The target is a recombinase family protein from an unclassified Lysobacter, possibly a single domain of it.

Target sequence: MSIINDALRIAIYCQSAQTDADYIAYQREGVRKVIDRCTSGEVEVEHYSDDGLDVDRDARPGFQRLLADAAGGTIDCIAVTGWNRLAASELGVQMLARFFRKHGVLVVECRLREGLVVRLAA

Starting nanobody, numbered sequentially along the chain: QVQLQESGGGLVQAGGSLRLSCAASGHDISDYSIGWFRQAPGKEREFVGAINLIDGSTSYADSVKDRFTISRDNAKNTVYLEMNNLKPEDTAVYYCAASLFVGGLLGKRAVYPYWGQGTQVTVSS

The predicted pose of the binder on its target:
């Protein structure tokens, strides 16, 4: 029976400007592998995705749900293959980083090729 | 793989001081964050404090703030927990742990895949 715990609530966000379910799956699996390596296994994962939707030109339902949940206090950490999945510009990154910090949410980049380093991008 | 070993525990009178060491081997820890946790009998393991070894920033649980200080010696690949004005409530097994995370999540046990074996600290009245 699980008791009140310190489980890390992770939102995995995947995005592709082109419709490509395999690329979305590739991102998801890669991010999950980094999480598994870099945590003690006490994590809860929720998945968010926007397949075939451009970061700066399209409304992204998955991203909008991510923002709402972050503001609602249900997410500790957003894991992405890169900040470029969330924002298209340096200003956009800074604005989102400020938003997530305000709501106590850490954004981590999970570098797939190196498989190695979970870093806070600011 | 990072391997951690705590040392420096022991018996101390209330109001006393003690310094714990967390020696790392296997990898250079200069890109890691190191957290200190403690577990008293019958209780869950709780966060004490952490240091981000990249920039040297530290954070502490409210119960130990202003009494405990975390420092490091990169040449020895070692982190220290200096405990002052010890209280019987500080009695616990103290663990160090290493994380690739930085920032505000370091109080969560889930972000630490590497743990030491623990060292006992006993504070007598």
């Amino acid at each position: 029976m699980s008791i009140i715990n310190d489980a890390l609530r992770i939102a995995i966000y995947c995005q592709s400007a082109q419709t490509d379910a395999d690329y979305i799956a590739y991102q998801r699996e890669g991010v999950r592998k980094v999480i598994d390596r870099c945590t003690s296994g006490e994590v809860e994962v929720e998945h968010y995705s926007d397949d075939g939707l451009d970061v700066d030109r399209d409304a992204r339902p998955g991203f909008q749900r991510l923002l709402a949940d972050a503001a609602g206090g249900t997410i500790d950490c957003i894991a992405v293959t890169g900040w470029n999945r969330l924002a298209a510009s340096e200003l956009g990154v800074q604005m989102l980083a400020r938003f997530f910090r305000k709501h106590g949410v850490l954004v981590v980049e999970c570098r797939l090729r190196e498989g190695l380093v979970v870093r806070l991008a600011a | 793989q990072v391997q951690l070993q705590e040392s420096g525990g022991g018996l101390v009178q209330a109001g006393g001081s003690l310094r714990l060491s967390c020696a790392a081997s296997g990898h250079d820890i200069s890109d890691y964050s190191i957290g200190w946790f403690r577990q008293a009998p019958g209780k869950e393991r709780e966060f004490v404090g952490a240091i981000n070894l990249i920039d040297g920033s530290t954070s502490y649980a409210d119960s130990v703030k202003d009494r405990f200080t975390i420092s490091r010696d990169n040449a020895k690949n070692t982190v220290y927990l200096e405990m002052n004005n010890l209280k019987p409530e500080d009695t616990a097994v103290y663990y160090c742990a290493a994380s690739l995370f930085v920032g505000g999540l370091l109080g969560k046990r889930a972000v630490y895949p590497y743990w030491g074996q623990g060292t006992q600290v006993t504070v007598s009245s």

All structures and outcomes described here come from model predictions, and none was measured in an experiment.

The first mutant carries Asn52Asp in the binder's CDR2 and comes out far ahead in the prediction. Neither side chain keeps a lasting contact with the target, and the interface changes in CDR3 instead. The binder's Phe101 trades the target's Val108 for Leu116, its Val102 gains Leu106 and Val118, and its Leu100 lets go of Cys38. The loop may sit better on these nonpolar residues, though the contacts do not show how the aspartate causes this. The mutant becomes the best design so far.

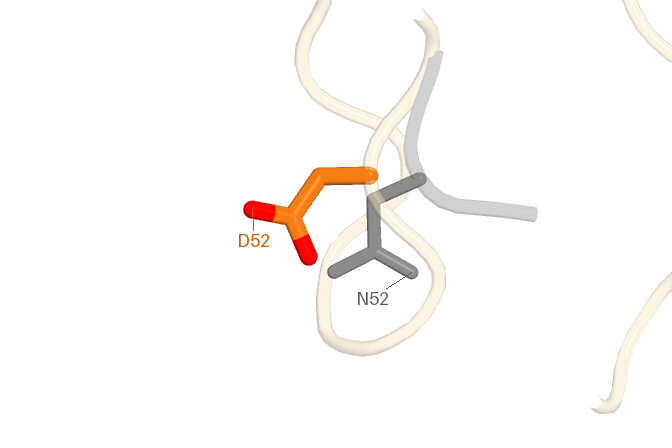
The Asn52Asp site has no target residue close enough to draw; close-ups show the old side chain in gray, the new one in orange and target residues in blue. These views use one predicted model apiece and draw its polar contacts as dashes; a bond that most other predictions lack is treated as absent in the text.

Lys108Ser with Tyr112Phe, both in CDR3, is predicted to be very harmful. The binder's Lys108 only grazes the target's Asp6, Ala7, Leu8 and Asp76, and Tyr112 just reaches Ser40, yet the mutant cannot be placed reliably on the target. Losing a positive charge near two aspartates may matter, as may losing the tyrosine hydroxyl, but the two effects cannot be separated.

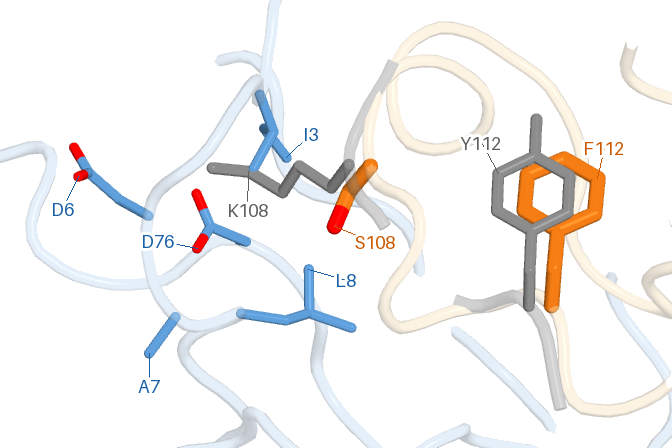
Lys108Ser and Tyr112Phe, with the target's Ile3, Asp6, Ala7, Leu8 and Asp76.

The CDR3 pair Leu105Phe and Val111Leu falls far behind the best design so far in the prediction. Before the swaps, the binder's Leu105 rests against the target's Leu8, Asp76 and Leu106, and Val111 also leans on Leu8. Afterwards, no dependable binding mode emerges. Both replacements are hydrophobic but larger, so either could crowd the area around Leu8.

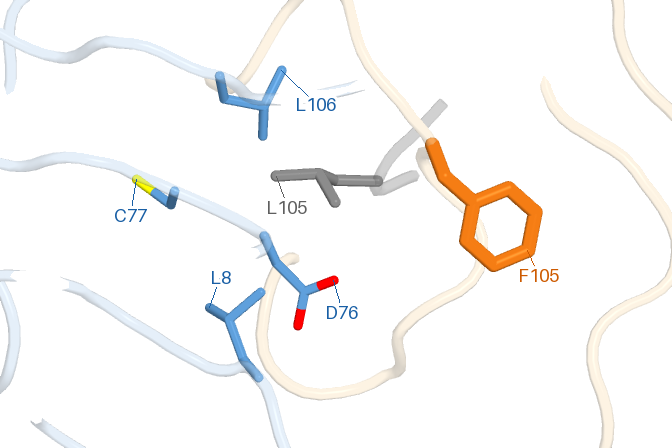
Leu105Phe, beside the target's Leu8, Asp76, Cys77 and Leu106.

Combining Phe101Leu with Tyr112Trp is predicted to do great harm, and leaves the binder's position uncertain. The ring of Phe101 spans the target's Leu8, Thr39 and Leu116, a surface that a smaller leucine may cover poorly. Tryptophan also adds bulk where Tyr112 only skims the target's Ser40. Either swap could be responsible.

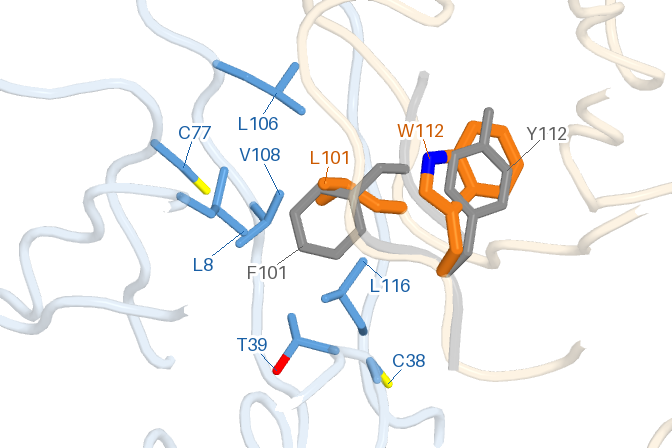
Phe101Leu and Tyr112Trp, overlaid on the earlier design's pose, with target residues including Leu8, Thr39, Leu106 and Leu116.

With Ala110His alone, the design comes out far behind in the prediction. The binder's Ala110 touches the target's Leu8 and forms a backbone-to-backbone hydrogen bond with Ser40. Histidine keeps both, and adds contact with Asp6 and Gly41 as well as a hydrogen bond to the Asp6 backbone. However, the binder's Phe101 loses Leu8. The larger side chain may shift the loop, gaining polar contacts at the expense of more valuable nonpolar packing.

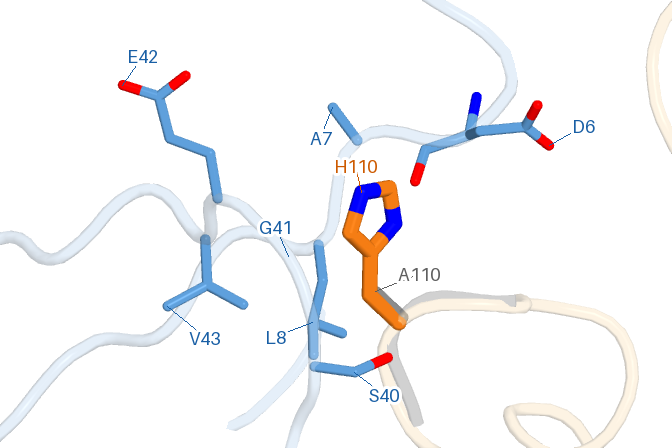
Ala110His, among the target's Asp6, Leu8, Ser40, Gly41 and Glu42.

The charge reversal Lys108Glu is predicted to be strongly harmful. The lysine lies lightly against the target's Asp6, Ala7, Leu8 and Asp76, whereas the glutamate mutant has no trustworthy placement. Repulsion from the two aspartates is a plausible cause. It would agree with the earlier serine mutant, which also lacks the positive charge.

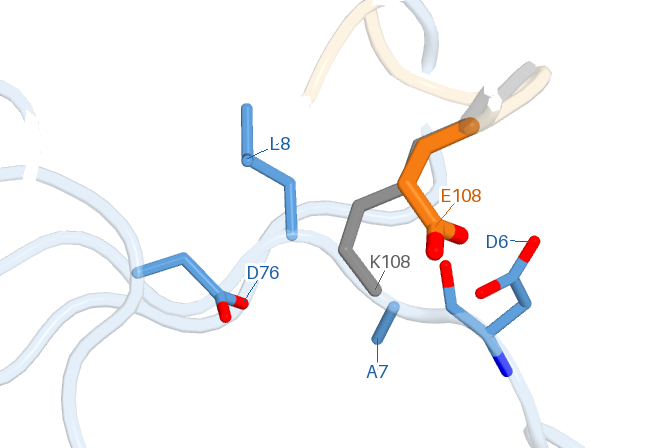
Lys108Glu, superimposed on the earlier design's pose, near the target's Asp6, Ala7, Leu8 and Asp76.

Pro113Ala, near the end of CDR3, puts the design far behind in the prediction. The proline sits against Cys38 in a target helix, and with alanine the complex is no longer modelled with confidence. Proline offers a compact nonpolar ring and also restricts the backbone, so the swap may cost both a contact and the shape of the loop.

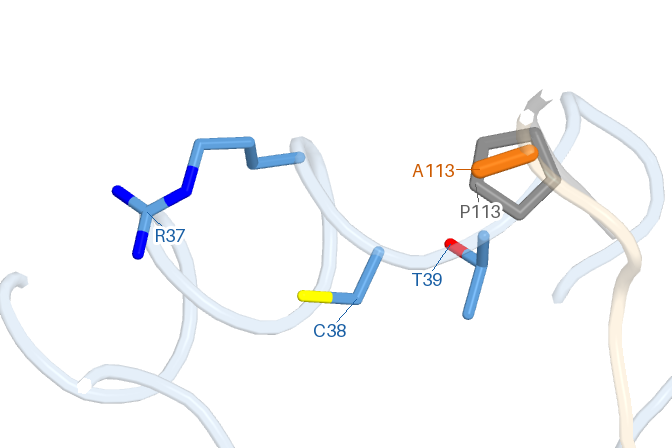
Pro113Ala, placed on the earlier design's pose, with the target's Arg37, Cys38 and Thr39.

The mutant with Leu100Phe and Ala110Gly comes out behind in the prediction. Phenylalanine keeps the leucine's contact with the target's Leu116 and adds Cys38, while glycine keeps the backbone bond to Ser40 but gives up Leu8. Elsewhere, the binder's Arg109 gains a salt bridge with Glu42, its Pro113 reaches Thr39, and its Val102 loses Leu106. The lost nonpolar contacts, or a more flexible loop, may outweigh the gains, but neither swap can be blamed alone.

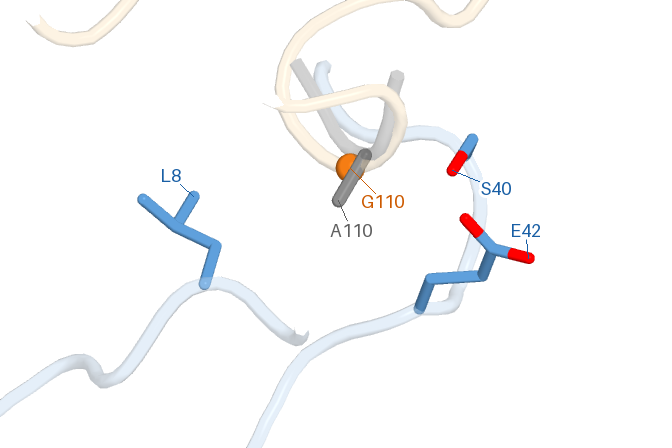
Ala110Gly, with the target's Leu8, Ser40 and Glu42.

Gly107His together with Val111Ile, both in CDR3, is predicted to be harmful. Glycine brushes the target's Asp6, while histidine finds no regular partner. Isoleucine still meets the target's Leu8 as valine does, but the binder's Phe101 loses that residue. One possibility is that the extra methyl group crowds the phenylalanine away, although the histidine could also be involved.

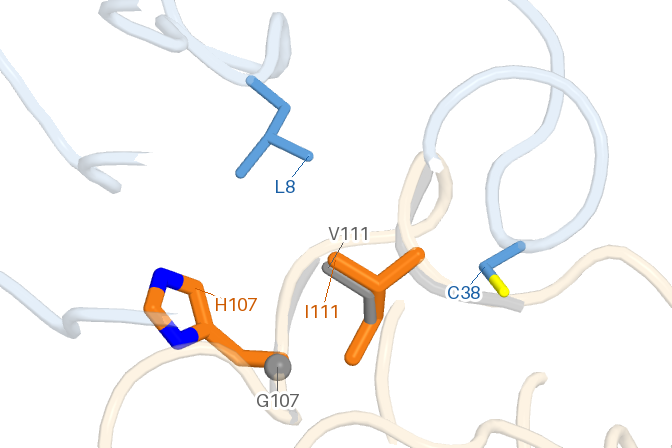
Val111Ile and Gly107His, with the target's Leu8 and Cys38.

Leu105Gly paired with Ala110Thr lands far behind in the prediction, without a credible docked arrangement. Glycine removes the side chain that lies on the target's Leu8, Asp76 and Leu106. Threonine introduces a branched, polar group where the binder's Ala110 fits beside Leu8 and bonds to the Ser40 backbone. Each could plausibly unseat the loop.

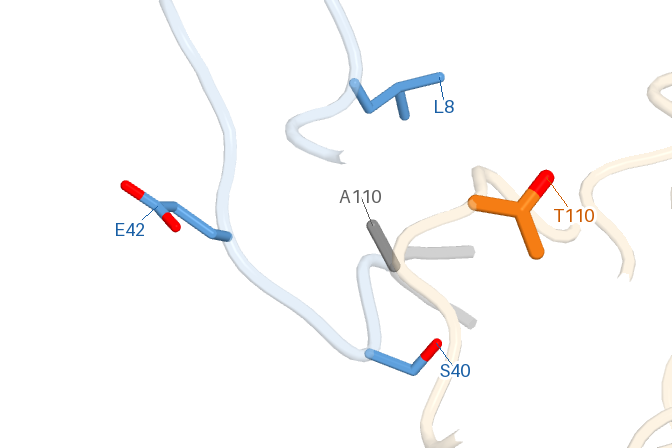
Ala110Thr, next to the target's Leu8, Ser40 and Glu42.

The neighbouring swaps Phe101Gln and Val102Met are predicted to be highly harmful. In the best design so far, Phe101 covers the target's Leu8, Thr39 and Leu116, and Val102 covers Leu106 and Val118. The mutant does not settle convincingly on the target. A polar amide is probably a poor match for this largely nonpolar surface, and methionine is longer and more flexible than valine, but their shares of the loss are unknown.

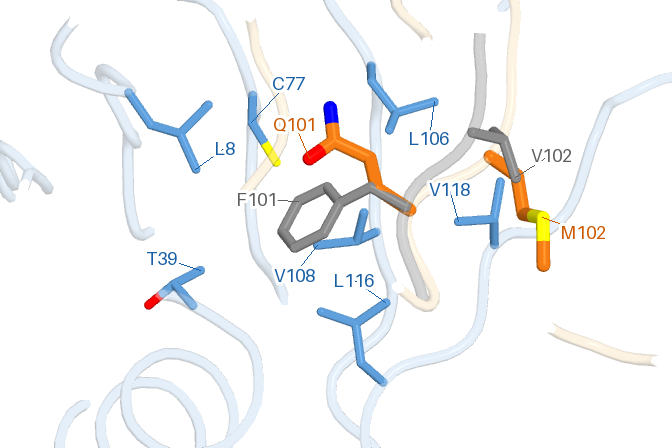
Phe101Gln and Val102Met, laid over the earlier design's pose, with target residues including Leu8, Thr39, Leu106, Leu116 and Val118.

Val102Phe with Pro113His also comes out far behind in the prediction, and its orientation on the target is unresolved. Two compact binder residues give way to larger aromatic ones: valine against the target's Leu106 and Val118, and proline against Cys38. Poor fit at either site is possible, and histidine, like alanine before it, lacks proline's hold on the backbone.

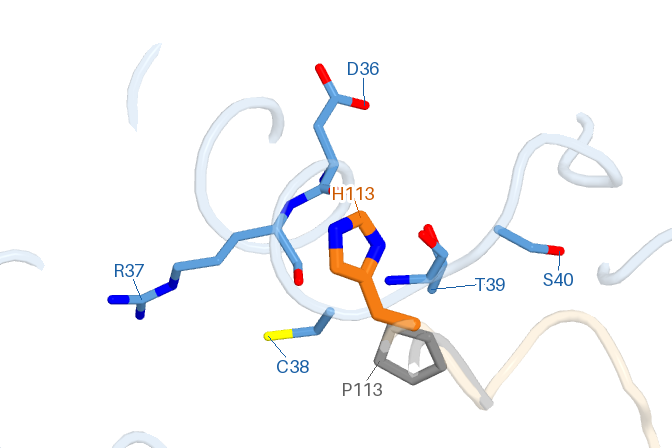
Pro113His, alongside the target's Asp36, Arg37, Cys38, Thr39 and Ser40.

For Tyr114Pro, at the base of CDR3, the predicted harm is large. The tyrosine has only a glancing contact with the target's Arg37, which hardly explains why the mutant lacks a reliable placement. A second proline directly after Pro113 may force a backbone shape that the loop cannot use, or the tyrosine ring may help support the loop.

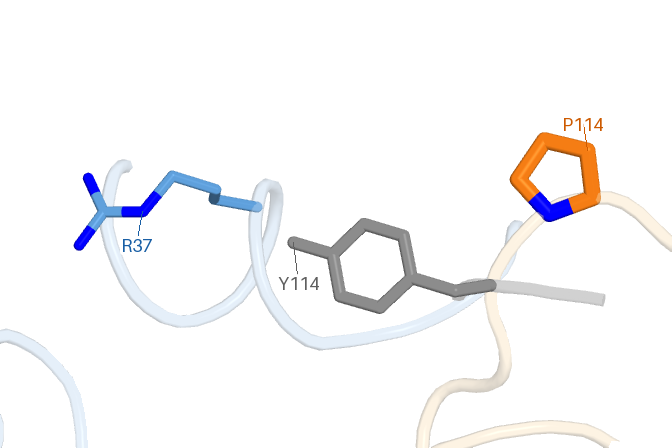
Tyr114Pro, mapped onto the earlier design's pose, with the target's Arg37.

Gly104Asn with Gly107Arg, both in CDR3, comes out ahead in the prediction. Neither new side chain holds a persistent contact with the target, and the faint touch between the binder's Gly107 and the target's Asp6 disappears, so the contacts do not explain the gain. Replacing two glycines might steady the loop, and arginine might suit the nearby acidic surface. Both swaps are carried forward, and this is now the best design so far.

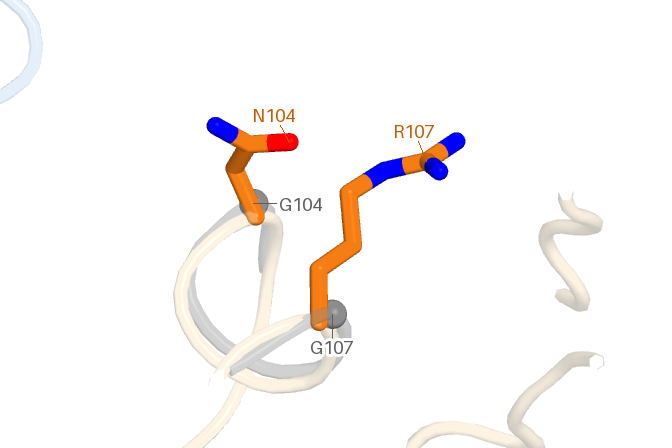
Gly107Arg and Gly104Asn, with no target residue near enough to be drawn.

Phe101Trp plus Tyr112Arg is predicted to be severely harmful. In the updated design, the binder's Phe101 nestles among the target's Leu8, Cys38, Thr39 and Leu116, and Tyr112 makes a backbone hydrogen bond to Ser40. No well-defined complex is obtained for the mutant. Tryptophan may be too large for the site, or arginine may disturb the loop beside Ser40.

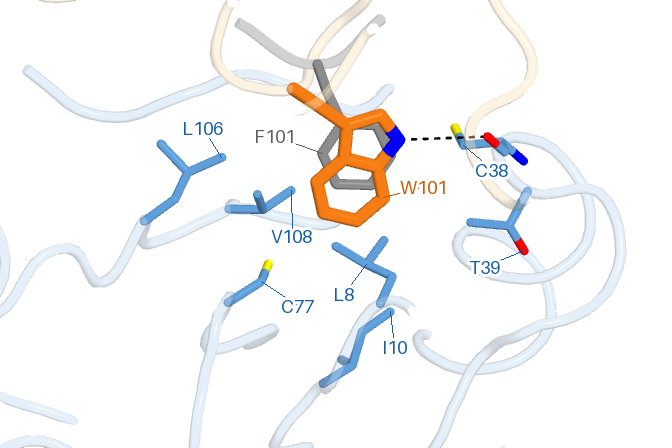
Phe101Trp, surrounded by target residues including Leu8, Ile10, Cys38, Thr39 and Leu106.

On its own, Leu105Tyr leaves the design far behind in the prediction. Leucine fits against the target's Leu8, Asp76 and Leu106, but with tyrosine the binder's location becomes doubtful. The site seems poorly suited to a long, flat ring tipped with a hydroxyl.

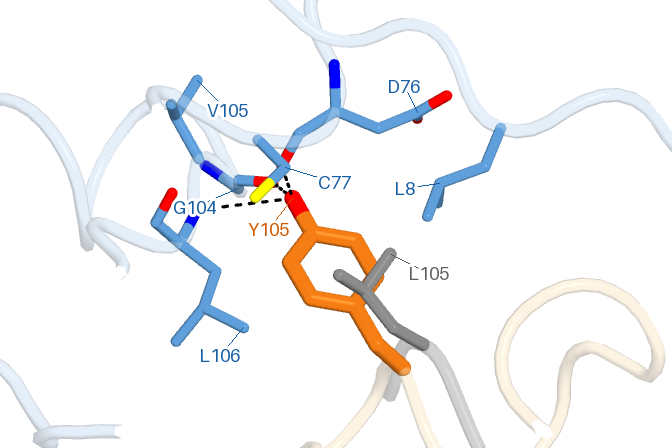
Leu105Tyr, with target residues including Leu8, Asp76, Cys77 and Leu106.

The single swap Leu100Trp is predicted to be helpful. Leucine reaches only the target's Leu116, whereas tryptophan lies against both Leu116 and Cys38, and the binder's Phe101 gives up its own contact with Cys38. The broad ring probably bridges the target's helix and strand more fully. Phenylalanine made the same contacts here in a mutant that fell behind, which suggests, without proving, that the accompanying Ala110Gly caused that loss. The tryptophan mutant becomes the best design so far.

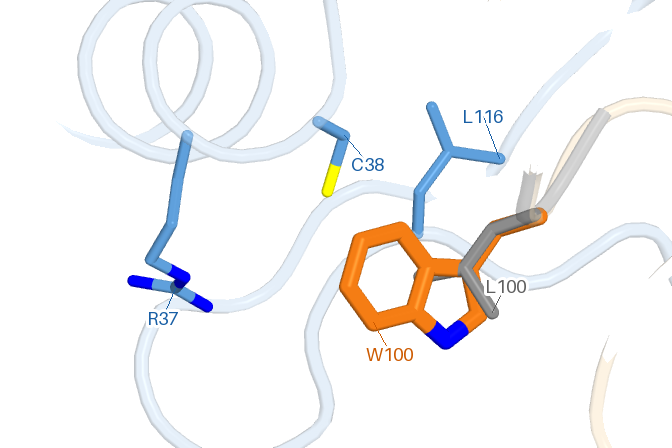
Leu100Trp, with the target's Arg37, Cys38 and Leu116.

Leu105Phe, this time alone, comes out far behind in the prediction. Leucine again contacts the target's Leu8, Asp76 and Leu106, and the phenylalanine mutant cannot be positioned with any certainty. Since this ring has no hydroxyl, size or shape is the likelier problem for both aromatic replacements. This swap may also have been enough to account for the earlier result with Val111Leu.

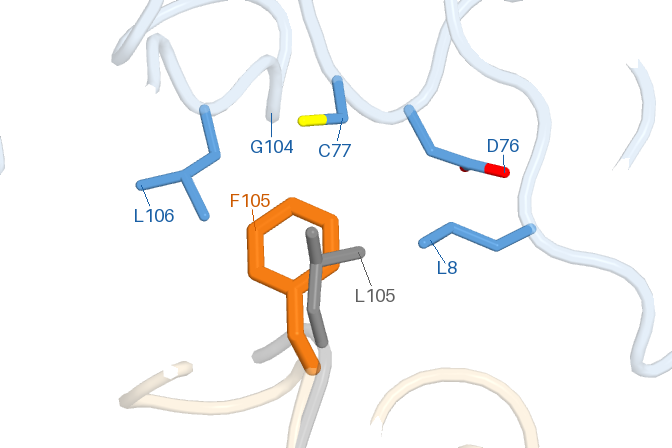
Leu105Phe, against the target's Leu8, Asp76, Cys77, Gly104 and Leu106.

The best design overall carries Asn52Asp, Leu100Trp, Gly104Asn and Gly107Arg. It comes out far ahead of the starting nanobody in the prediction, and its interface is modelled with confidence.

Final sequence: QVQLQESGGGLVQAGGSLRLSCAASGHDISDYSIGWFRQAPGKEREFVGAIDLIDGSTSYADSVKDRFTISRDNAKNTVYLEMNNLKPEDTAVYYCAASWFVGNLLRKRAVYPYWGQGTQVTVSS

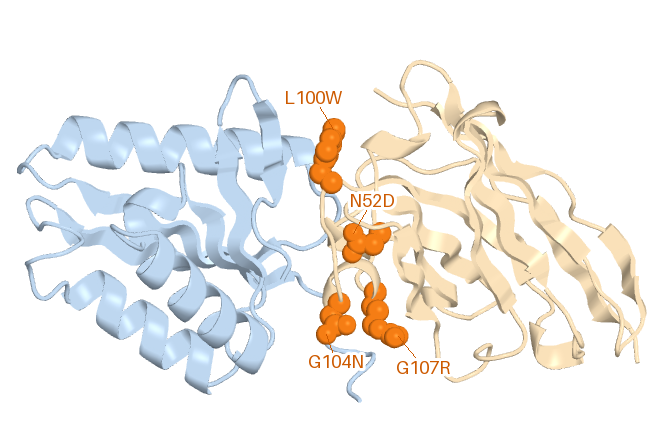
The final complex, with the target in pale blue, the binder in pale orange and the side chains that differ from the start as orange spheres.

Against this target, the predictions favor a CDR3 that covers a mostly nonpolar patch with closely fitted side chains. The binder's position 100 benefits from a large tryptophan across the target's Cys38 and Leu116. Phe101 lies on Leu8, Thr39 and Leu116, and Val102 on Leu106 and Val118; neither was replaced alone, but every mutant altering them falls far behind. Position 105 favors leucine against Leu8, Asp76 and Leu106, while Val111 meets Leu8 and position 113 favors proline against Cys38.

Around this patch, the predictions favor positive charge and backbone hydrogen bonds. The binder's Lys108 bonds to the backbone of the target's Asn5 and touches Leu8, and Arg109 forms a salt bridge with Asp6. Ala110 and Tyr112 both make backbone bonds to Ser40, with a small alanine preferred at 110. Asp52, and Asn104 with Arg107, appear to help indirectly. The binder's framework Glu44 remains close to the like-charged Asp6 of the target, and no swap tests its effect.

The swaps to avoid, according to the predictions, are aromatic rings at binder position 105, an acidic residue at 108, histidine at 110, removal of Pro113 and proline at 114. Added contacts are not enough in themselves, and mutants that pull the binder's Phe101 away from the target's Leu8 come out behind.